The site on this DUF4145 domain-containing protein from Burkholderiales poses a problem of mixed chemistry. Its helices and loops place leucines, isoleucines and aromatic rings close to charged and polar groups. A binder has to cover the greasy surfaces while leaving the polar ones with either a partner or access to water.

Target sequence: MLIGMFVSEWATAEFYLGLVLGRLLLAPEYLSRTYTDSLGAAQLQDSIRQAVGIQKERYSGKLVADDLLDEVLALNRKIEHLRSLRNKFAHFCWMRASDEEMFGTNFSGAAPNDKRHKRSFASLKVDEIRQQHQELFRAVERLRTIVGEIPEVSEEAAIAAFKASRDGL

The starting design is a helical minibinder of 81 residues: MSPAEKLAEAALGAKTEREAEVKLISLANVLLLSRRMKEKVDVRGIYEALKKRYGDYDSEVISDVLDEILELAEEYEAENN

Here is the predicted structure of the unmutated complex.
């Protein structure tokens, strides 16, 4: 099912963004999981933006090339634009309205007539869902390749980078 | 507990000097990230705990990282006053 495929691909995107974040923070994978496992999607994506800023300002492109950092930002932004759709898939009850359309509504625990209670509806075409999944899939495939281009951070590499940042700034 | 505070606890538990050096470097980057994201983190409290644990170590890396964390704590306090 296309909704399930999108949600599964989103989980893959979060996994690779987490790997990128840890490498940009000079944290070996075993250590970076302590940090990244507690981040929601919005927090993870904000953290990626700030970590790229740290790489550019503190390390002056010596550890990760600026064009690669810029591509990370572009992919992060593209995935971010799909986050509202992911949230609807995860939090709405969906039913097939026709062969071409899906209808969804959220359920709030709030009482009827509570002014803070908001009931939302969404109608999405199957072709639109397929298109958004393909966009996500392409972004994740490129992100997978980029993760392979960002060096895995060893303990020795983290110490060397820190010493260099103190000496060569 | 914030993600930065969880990493600080992990750093306080380091069993070797090399492990402490790596965890402190990672923590300093995470604290810098947290400041840029405007997260509320007790950086002074983290610094004081780390200074108590590692202040007597004869490691240039540890000494330099502790100095950076202190600078971050001071900047954080200046912004919040």
């Amino acid at each position: 099912m296309l909704i399930g495929m999108f949600v599964s691909e989103w989980a893959t995107a979060e996994f690779y963004l987490g790997l990128v974040l840890g490498r940009l923070l000079l944290a070996p994978e075993y250590l970076s999981r302590t940090y990244t496992d507690s981040l929601g999607a919005a927090q993870l994506q904000d953290s990626i933006r700030q970590a790229v800023g740290i790489q550019k300002e503190r390390y002056s492109g010596k550890l990760v090339a600026d064009d690669l950092l810029d591509e990370v930002l572009a992919l992060n932004r593209k995935i971010e634009h799909l986050r509202s759709l992911r949230n609807k898939f995860a939090h709405f009850c969906w039913m097939r309205a026709s062969d071409e359309e899906m209808f969804g509504t959220n359920f709030s625990g709030a009482a009827p007539n509570d002014k803070r209670h908001k009931r939302s509806f969404a109608s999405l075409k199957v072709d639109e869902i397929r298109q958004q999944h393909q966009e996500l899939f392409r972004a994740v495939e490129r992100l997978r390749t980029i993760v392979g281009e960002i060096p895995e951070v060893s303990e020795e590499a983290a110490i060397a980078a820190f010493k260099a940042s103190r000496d060569g700034l | 507990m914030s993600p930065a505070e969880k990493l600080a606890e992990a750093a306080l538990g380091a069993k070797t000097e090399r492990e402490a050096e790596v965890k402190l470097i990672s923590l300093a980057n995470v604290l810098l990230l947290s400041r840029r994201m405007k997260e509320k983190v007790d950086v002074r409290g983290i610094y004081e705990a780390l200074k108590k644990r590692y202040g007597d170590y004869d490691s240039e890396v540890i000494s330099d990282v502790l100095d950076e964390i202190l600078e971050l704590a001071e900047e954080y306090e200046a912004e919040n006053n």

All structures and effects on binding here are computational judgments about a modelled interface, not measurements. Each trial makes a replacement in the reference, the best binder design so far.

## Trial 1: Arg18Leu

Is Arg18Leu harmful or helpful to the complex?

Prediction: Neither; it is roughly neutral. In the binder's second helix, arginine rests against target Ile159, whereas leucine meets target Glu155. Losing the charge and changing neighbours brings no clear benefit, so the starting design remains the reference.

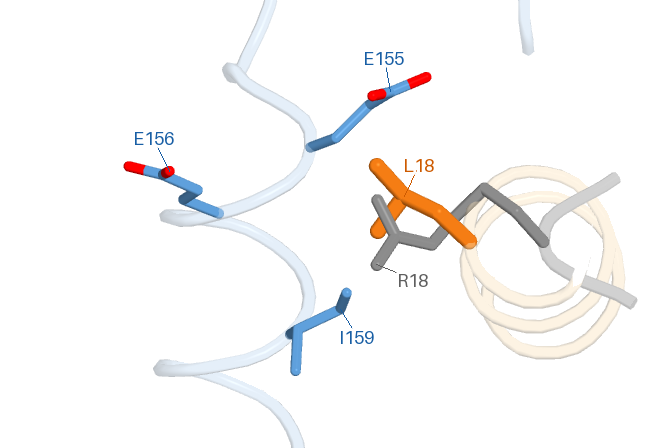
Arg18Leu, with the old side chain in gray, the new one in orange, and target Glu155, Glu156 and Ile159 in blue. Here and below, any dashes link polar atoms that lie close in one sampled model; the text goes by what most predictions agree on, which may be fewer bonds.

## Trial 2: Ile25Leu

Does Ile25Leu leave affinity intact?

Prediction: Yes, affinity is expected to hold. This second-helix position keeps its contact with target Phe162 and trades Ile159 for Ala158. The two isomers apparently cover this hydrophobic patch about equally well, and the reference keeps isoleucine.

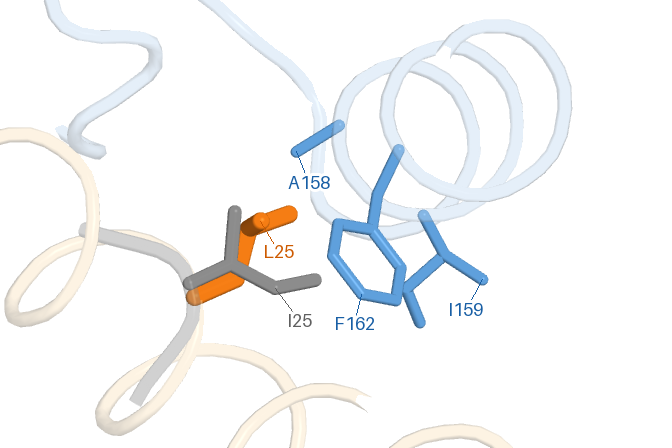
Ile25Leu beside target Ala158, Ile159 and Phe162.

## Trial 3: Ala4Phe

After Ala4Phe, does binding go down?

Prediction: No, modelled binding stays level. Alanine in the first helix only grazes target Tyr35, while phenylalanine packs against it, and binder Glu39 gains a hydrogen bond to the same tyrosine. The added contacts yield no clear advantage, so the replacement is not kept.

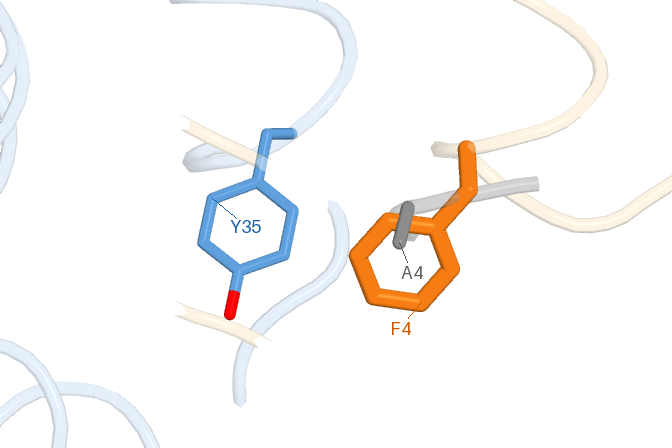
Ala4Phe beside target Tyr35.

## Trial 4: Met37Phe

Suppose Met37Phe were present. Would this be a poorer binder?

Prediction: Yes, a poorer one in the model. Methionine in the second helix lies along target Asp46, Ser47 and Gln50; phenylalanine gives up Gln50 for Gln43. Binder Asn29 also loses its hydrogen bond to target Tyr59, and binder Arg36 its contact with target Ile54. A rigid ring may follow this polar surface less well than a flexible chain. Methionine stays.

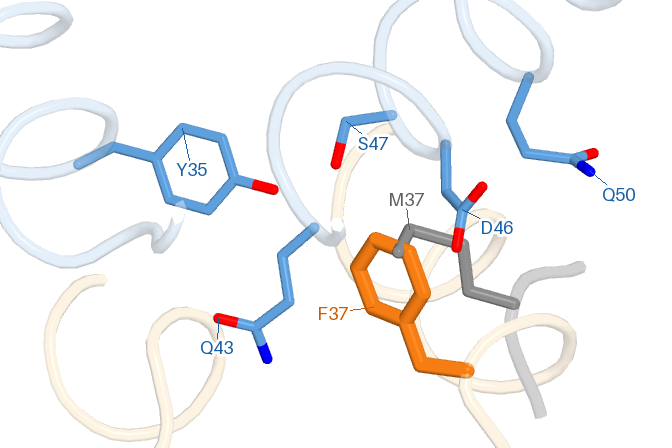
Met37Phe with target Gln43, Asp46, Ser47 and Gln50.

## Trial 5: Val22Ile

How does Val22Ile change binding?

Prediction: It leaves computed binding as is. Either second-helix residue touches target Pro28, Glu155 and Ile159, so the extra carbon reaches nothing new. Salt bridges form from binder Arg18 and Glu71 to target Glu155 and Arg166, respectively, while binder Val61 leaves target Phe162. The reference is unchanged.

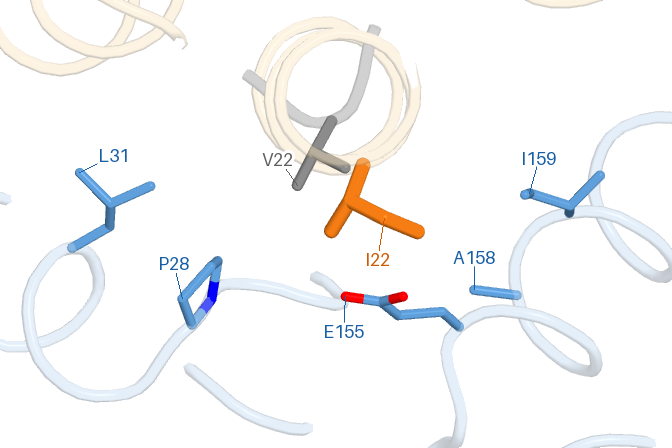
Val22Ile with target Pro28, Glu155 and Ile159.

## Trial 6: Lys23Gln

Does Lys23Gln help or harm the complex?

Prediction: Neither, to any clear degree. Glutamine leans on target Leu31 from the second helix just as lysine does, suggesting that this contact does not depend on a positive charge. The replacement is not carried forward.

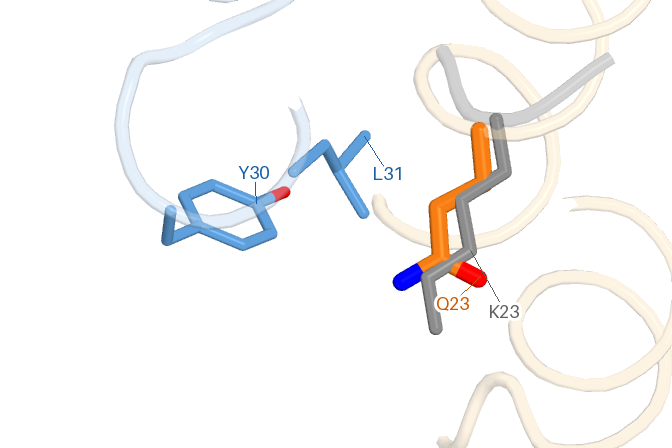
Lys23Gln beside target Tyr30 and Leu31.

## Trial 7: Val30Ile

Is affinity preserved with Val30Ile?

Prediction: Yes, predicted affinity is about the same. Both branched side chains sit against target Tyr35 from the second helix, and binder Glu39 gains a hydrogen bond to that tyrosine. Valine seems to supply enough hydrophobic surface already, and it stays.

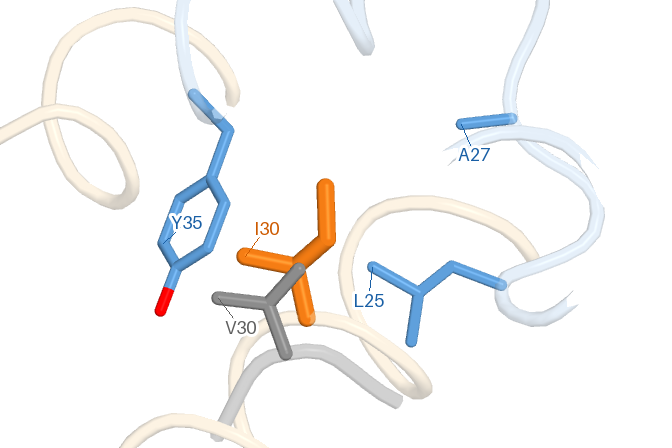
Val30Ile with target Leu25, Ala27 and Tyr35.

## Trial 8: Val22Trp

Does binding fall after Val22Trp?

Prediction: No, modelled binding rises greatly instead. Valine touches target Pro28, Glu155 and Ile159. Tryptophan keeps Pro28 and Glu155, extends to target Ala27, Val153, Ser154 and Ala158, and forms a hydrogen bond to the backbone of target Leu26. Binder Glu21 now meets target Ile159.

The indole offers a broad face and an NH donor, both of which valine and isoleucine lack. This probably lets it bridge target segments that are distant in sequence. The design becomes the reference.

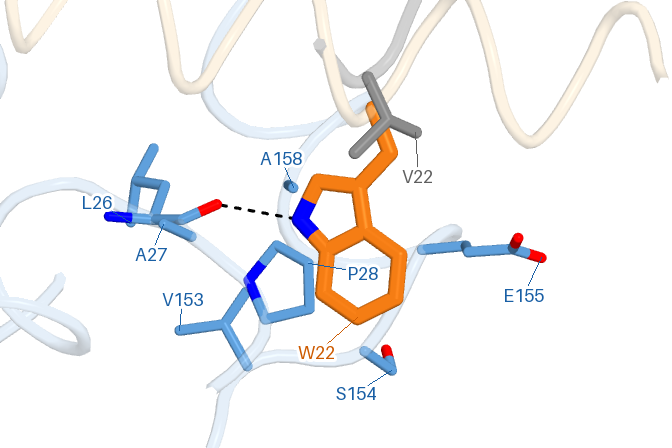
Val22Trp among target Leu26, Ala27, Pro28, Val153, Ser154, Glu155 and Ala158.

## Trial 9: Leu32Ser

Would Leu32Ser make this a poorer binder?

Prediction: Yes, it is expected to bind less well. Leucine in the second helix covers target Ile54, which the small, polar serine scarcely reaches. Lost hydrophobic contact is the likely cost, and a new contact between binder Glu68 and target Phe162 does not compensate. Leucine stays.

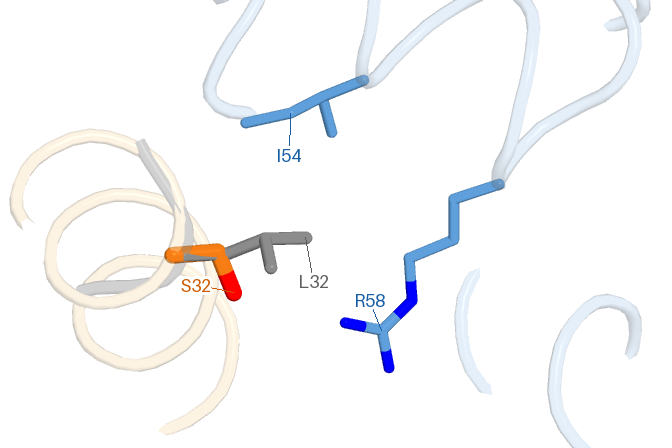
Leu32Ser beside target Ile54 and Arg58.

## Trial 10: Lys23Tyr

What does Lys23Tyr do to binding?

Prediction: It boosts computed binding. In this reference, lysine touches target Tyr30 and Leu31, whereas tyrosine lies against target Pro28 and Leu31. Aromatic rings often stack well on proline, which may explain a gain that glutamine does not deliver. Although binder Leu33 loses contact with target Tyr35, Tyr23 joins Trp22 in the reference.

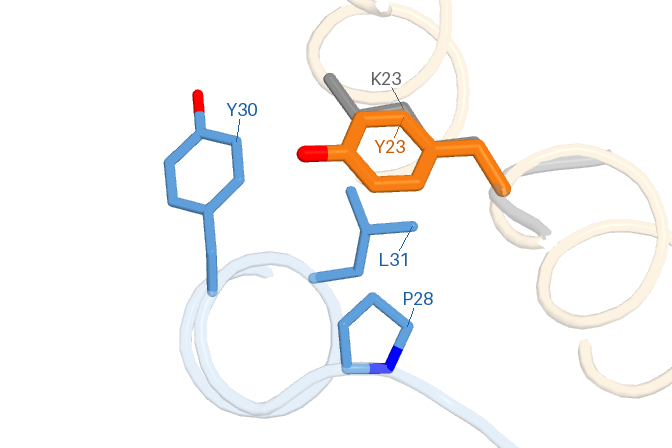
Lys23Tyr with target Pro28, Tyr30 and Leu31.

## Trial 11: Tyr23Arg

Is Tyr23Arg helpful or harmful to the complex?

Prediction: Harmful. Arginine retains target Leu31 but lets go of Pro28, while binder Arg18 picks up target Glu155. Lysine, glutamine and arginine all miss the proline, which supports the inference that ring packing there matters. Tyrosine stays.

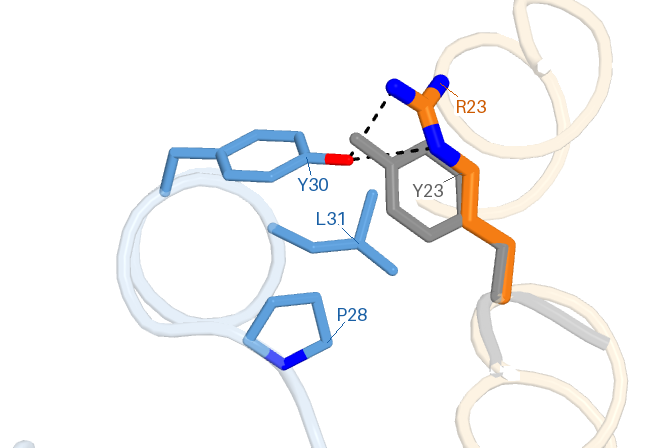
Tyr23Arg with target Pro28, Tyr30 and Leu31.

## Trial 12: Met37Asn

Does Met37Asn leave affinity intact?

Prediction: No, predicted affinity drops. The shorter asparagine reaches target Asp46 but no longer Ser47 or Gln50, and binder Arg36 loses its hydrogen bond to that glutamine. A new salt bridge from binder Arg18 to target Glu155 does not make up the difference. As with phenylalanine, the cost may lie in leaving target Gln50. Methionine is retained.

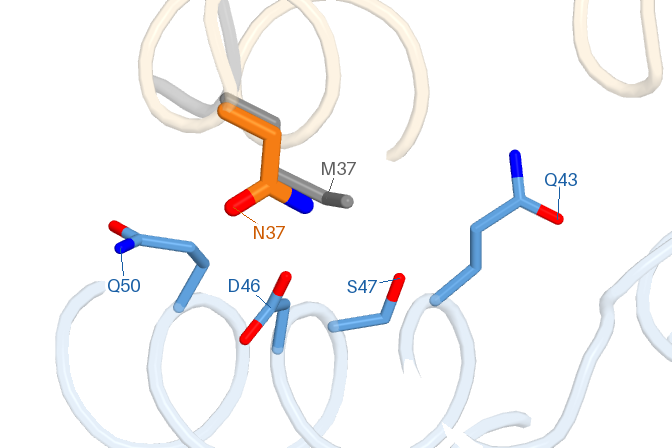
Met37Asn with target Gln43, Asp46, Ser47 and Gln50.

## Trial 13: Ile25Met

After Ile25Met, does binding weaken?

Prediction: Yes, modelled binding goes down. Methionine keeps target Ile159 and Phe162 and adds Ala158, so its own contacts do not explain the decline. Changes elsewhere may contribute: binder Asn29 loses a hydrogen bond to target Arg58, and binder Leu33 trades target Ala51 for Tyr35. The reference keeps isoleucine.

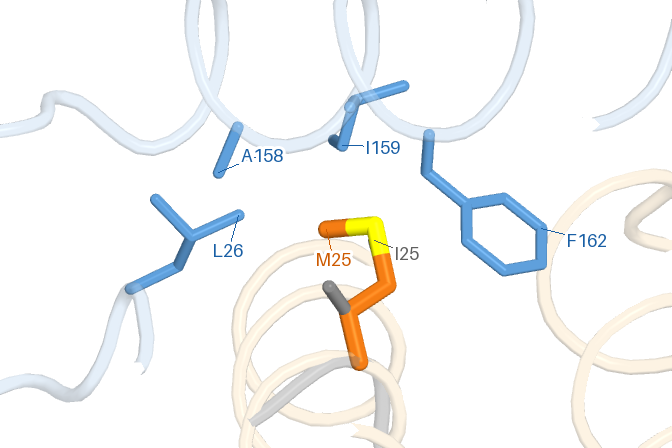
Ile25Met with target Leu26, Ala158, Ile159 and Phe162.

## Trial 14: Leu7Phe

Suppose the binder carried Leu7Phe. Would it bind more poorly?

Prediction: No, it is expected to bind better. Leucine in the first helix touches target Leu31 and Tyr35; phenylalanine holds these and adds Ala27 and Ser32, probably filling this largely hydrophobic patch more completely. Binder Leu33 trades target Ala51 for Tyr35, and binder Ser26 loses its hydrogen bond to the backbone of target Leu26. Phe7 enters the reference.

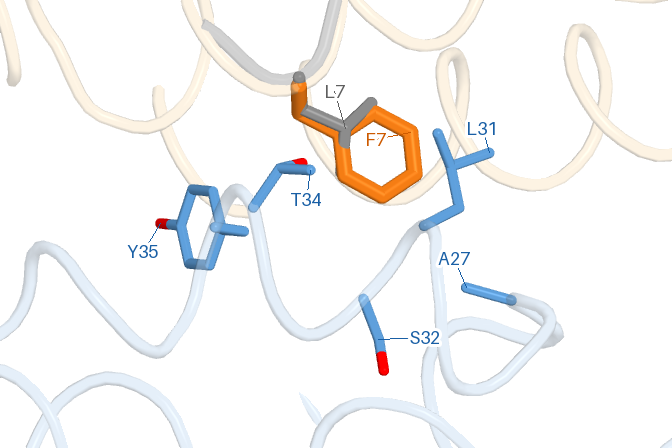
Leu7Phe among target Ala27, Leu31, Ser32 and Tyr35.

## Trial 15: Ser26Arg

Briefly, how does Ser26Arg affect binding?

Prediction: It severely erodes computed binding. Serine in the second helix tucks against target Ala27, whereas arginine meets target Leu26 and Pro28. Binder Trp22 loses its hydrogen bond to the target backbone, and binder Pro3 and Phe7 part from target Leu39 and Tyr35, respectively. Contacts appear elsewhere, including binder Lys6 with target Thr34, suggesting that the long, charged chain shifts the whole binder. Serine stays.

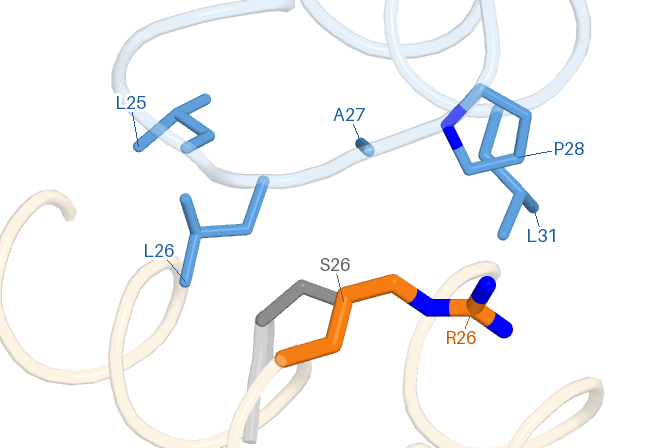
Ser26Arg with target Leu26, Ala27 and Pro28.

## Trial 16: Val61Gln

Does Val61Gln harm or help the complex?

Prediction: Neither; the effect is about neutral. In the fourth helix, valine touches target Phe162 and glutamine touches target Lys163 instead, while binder Leu32 gains contact with target Ile54. The position seems to tolerate a polar residue, but the reference is unchanged.

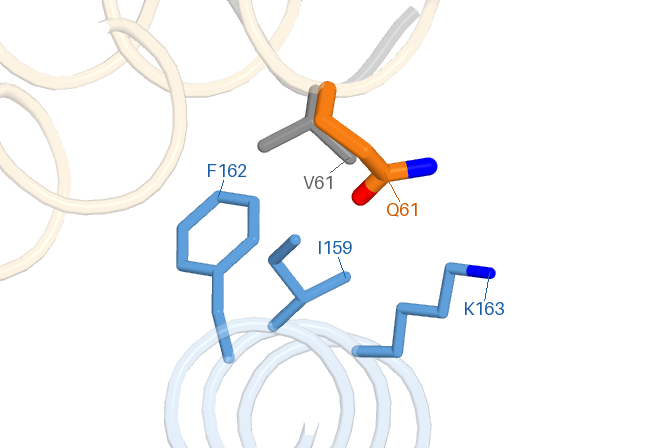
Val61Gln beside target Ile159, Phe162 and Lys163.

## Trial 17: Leu33Tyr

Is affinity maintained with Leu33Tyr?

Prediction: No, predicted affinity drops sharply. Leucine in the second helix sits among target Leu25, Tyr35, Ser47 and Gln50; tyrosine exchanges Ser47 for Ala51 and Ile54. Despite some new contacts elsewhere, binder Phe7 loses target Ala27 and Ser32, and binder Trp22 loses target Val153. The larger ring may wedge the surfaces out of alignment. Leucine is retained.

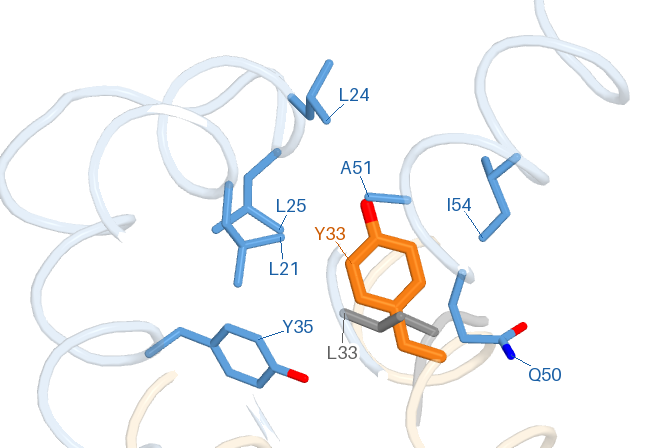
Leu33Tyr among target Leu25, Tyr35, Gln50, Ala51 and Ile54.

## Which design comes out best?

The best design carries Leu7Phe/Val22Trp/Lys23Tyr. It is predicted to bind far better than the starting design, and its interface is modelled with confidence.

Final sequence: MSPAEKFAEAALGAKTEREAEWYLISLANVLLLSRRMKEKVDVRGIYEALKKRYGDYDSEVISDVLDEILELAEEYEAENN

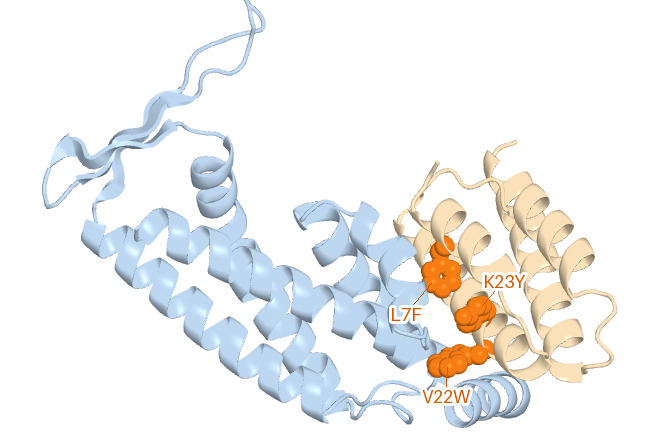
The whole final complex, with the target in pale blue, the binder in pale orange and the Leu7Phe/Val22Trp/Lys23Tyr side chains as orange spheres.

## What does this target want from a binder?

The predictions favor aromatic side chains around the target's Leu26 to Pro28 loop and the helix after it. Tryptophan at binder position 22 gives the largest gain, combining broad packing with a backbone hydrogen bond. Tyrosine at 23 covers target Pro28 and Leu31, and phenylalanine at 7 spans from target Ala27 to Tyr35.

Elsewhere on the binder's second helix, they favor a close fit: isoleucine or leucine at 25, a small serine at 26, leucines at 32 and 33, and methionine at 37. Polar links complete the modelled interface, though no trial tests them directly. Binder Asn29 hydrogen-bonds to target Arg58, Tyr59 and the Leu25 backbone, and binder Arg36, Asp64 and Glu68 pair with target Glu57, Arg166 and Arg58, respectively.

The replacements tried at binder positions 4, 18, 30 and 61 make little difference. The predictions argue against bulky residues at 26 and 33, short polar ones at 32 and 37, phenylalanine at 37, methionine at 25, and giving up the ring at 23. A larger side chain appears to pay only where it reaches new target surface and leaves the binder's main anchors seated.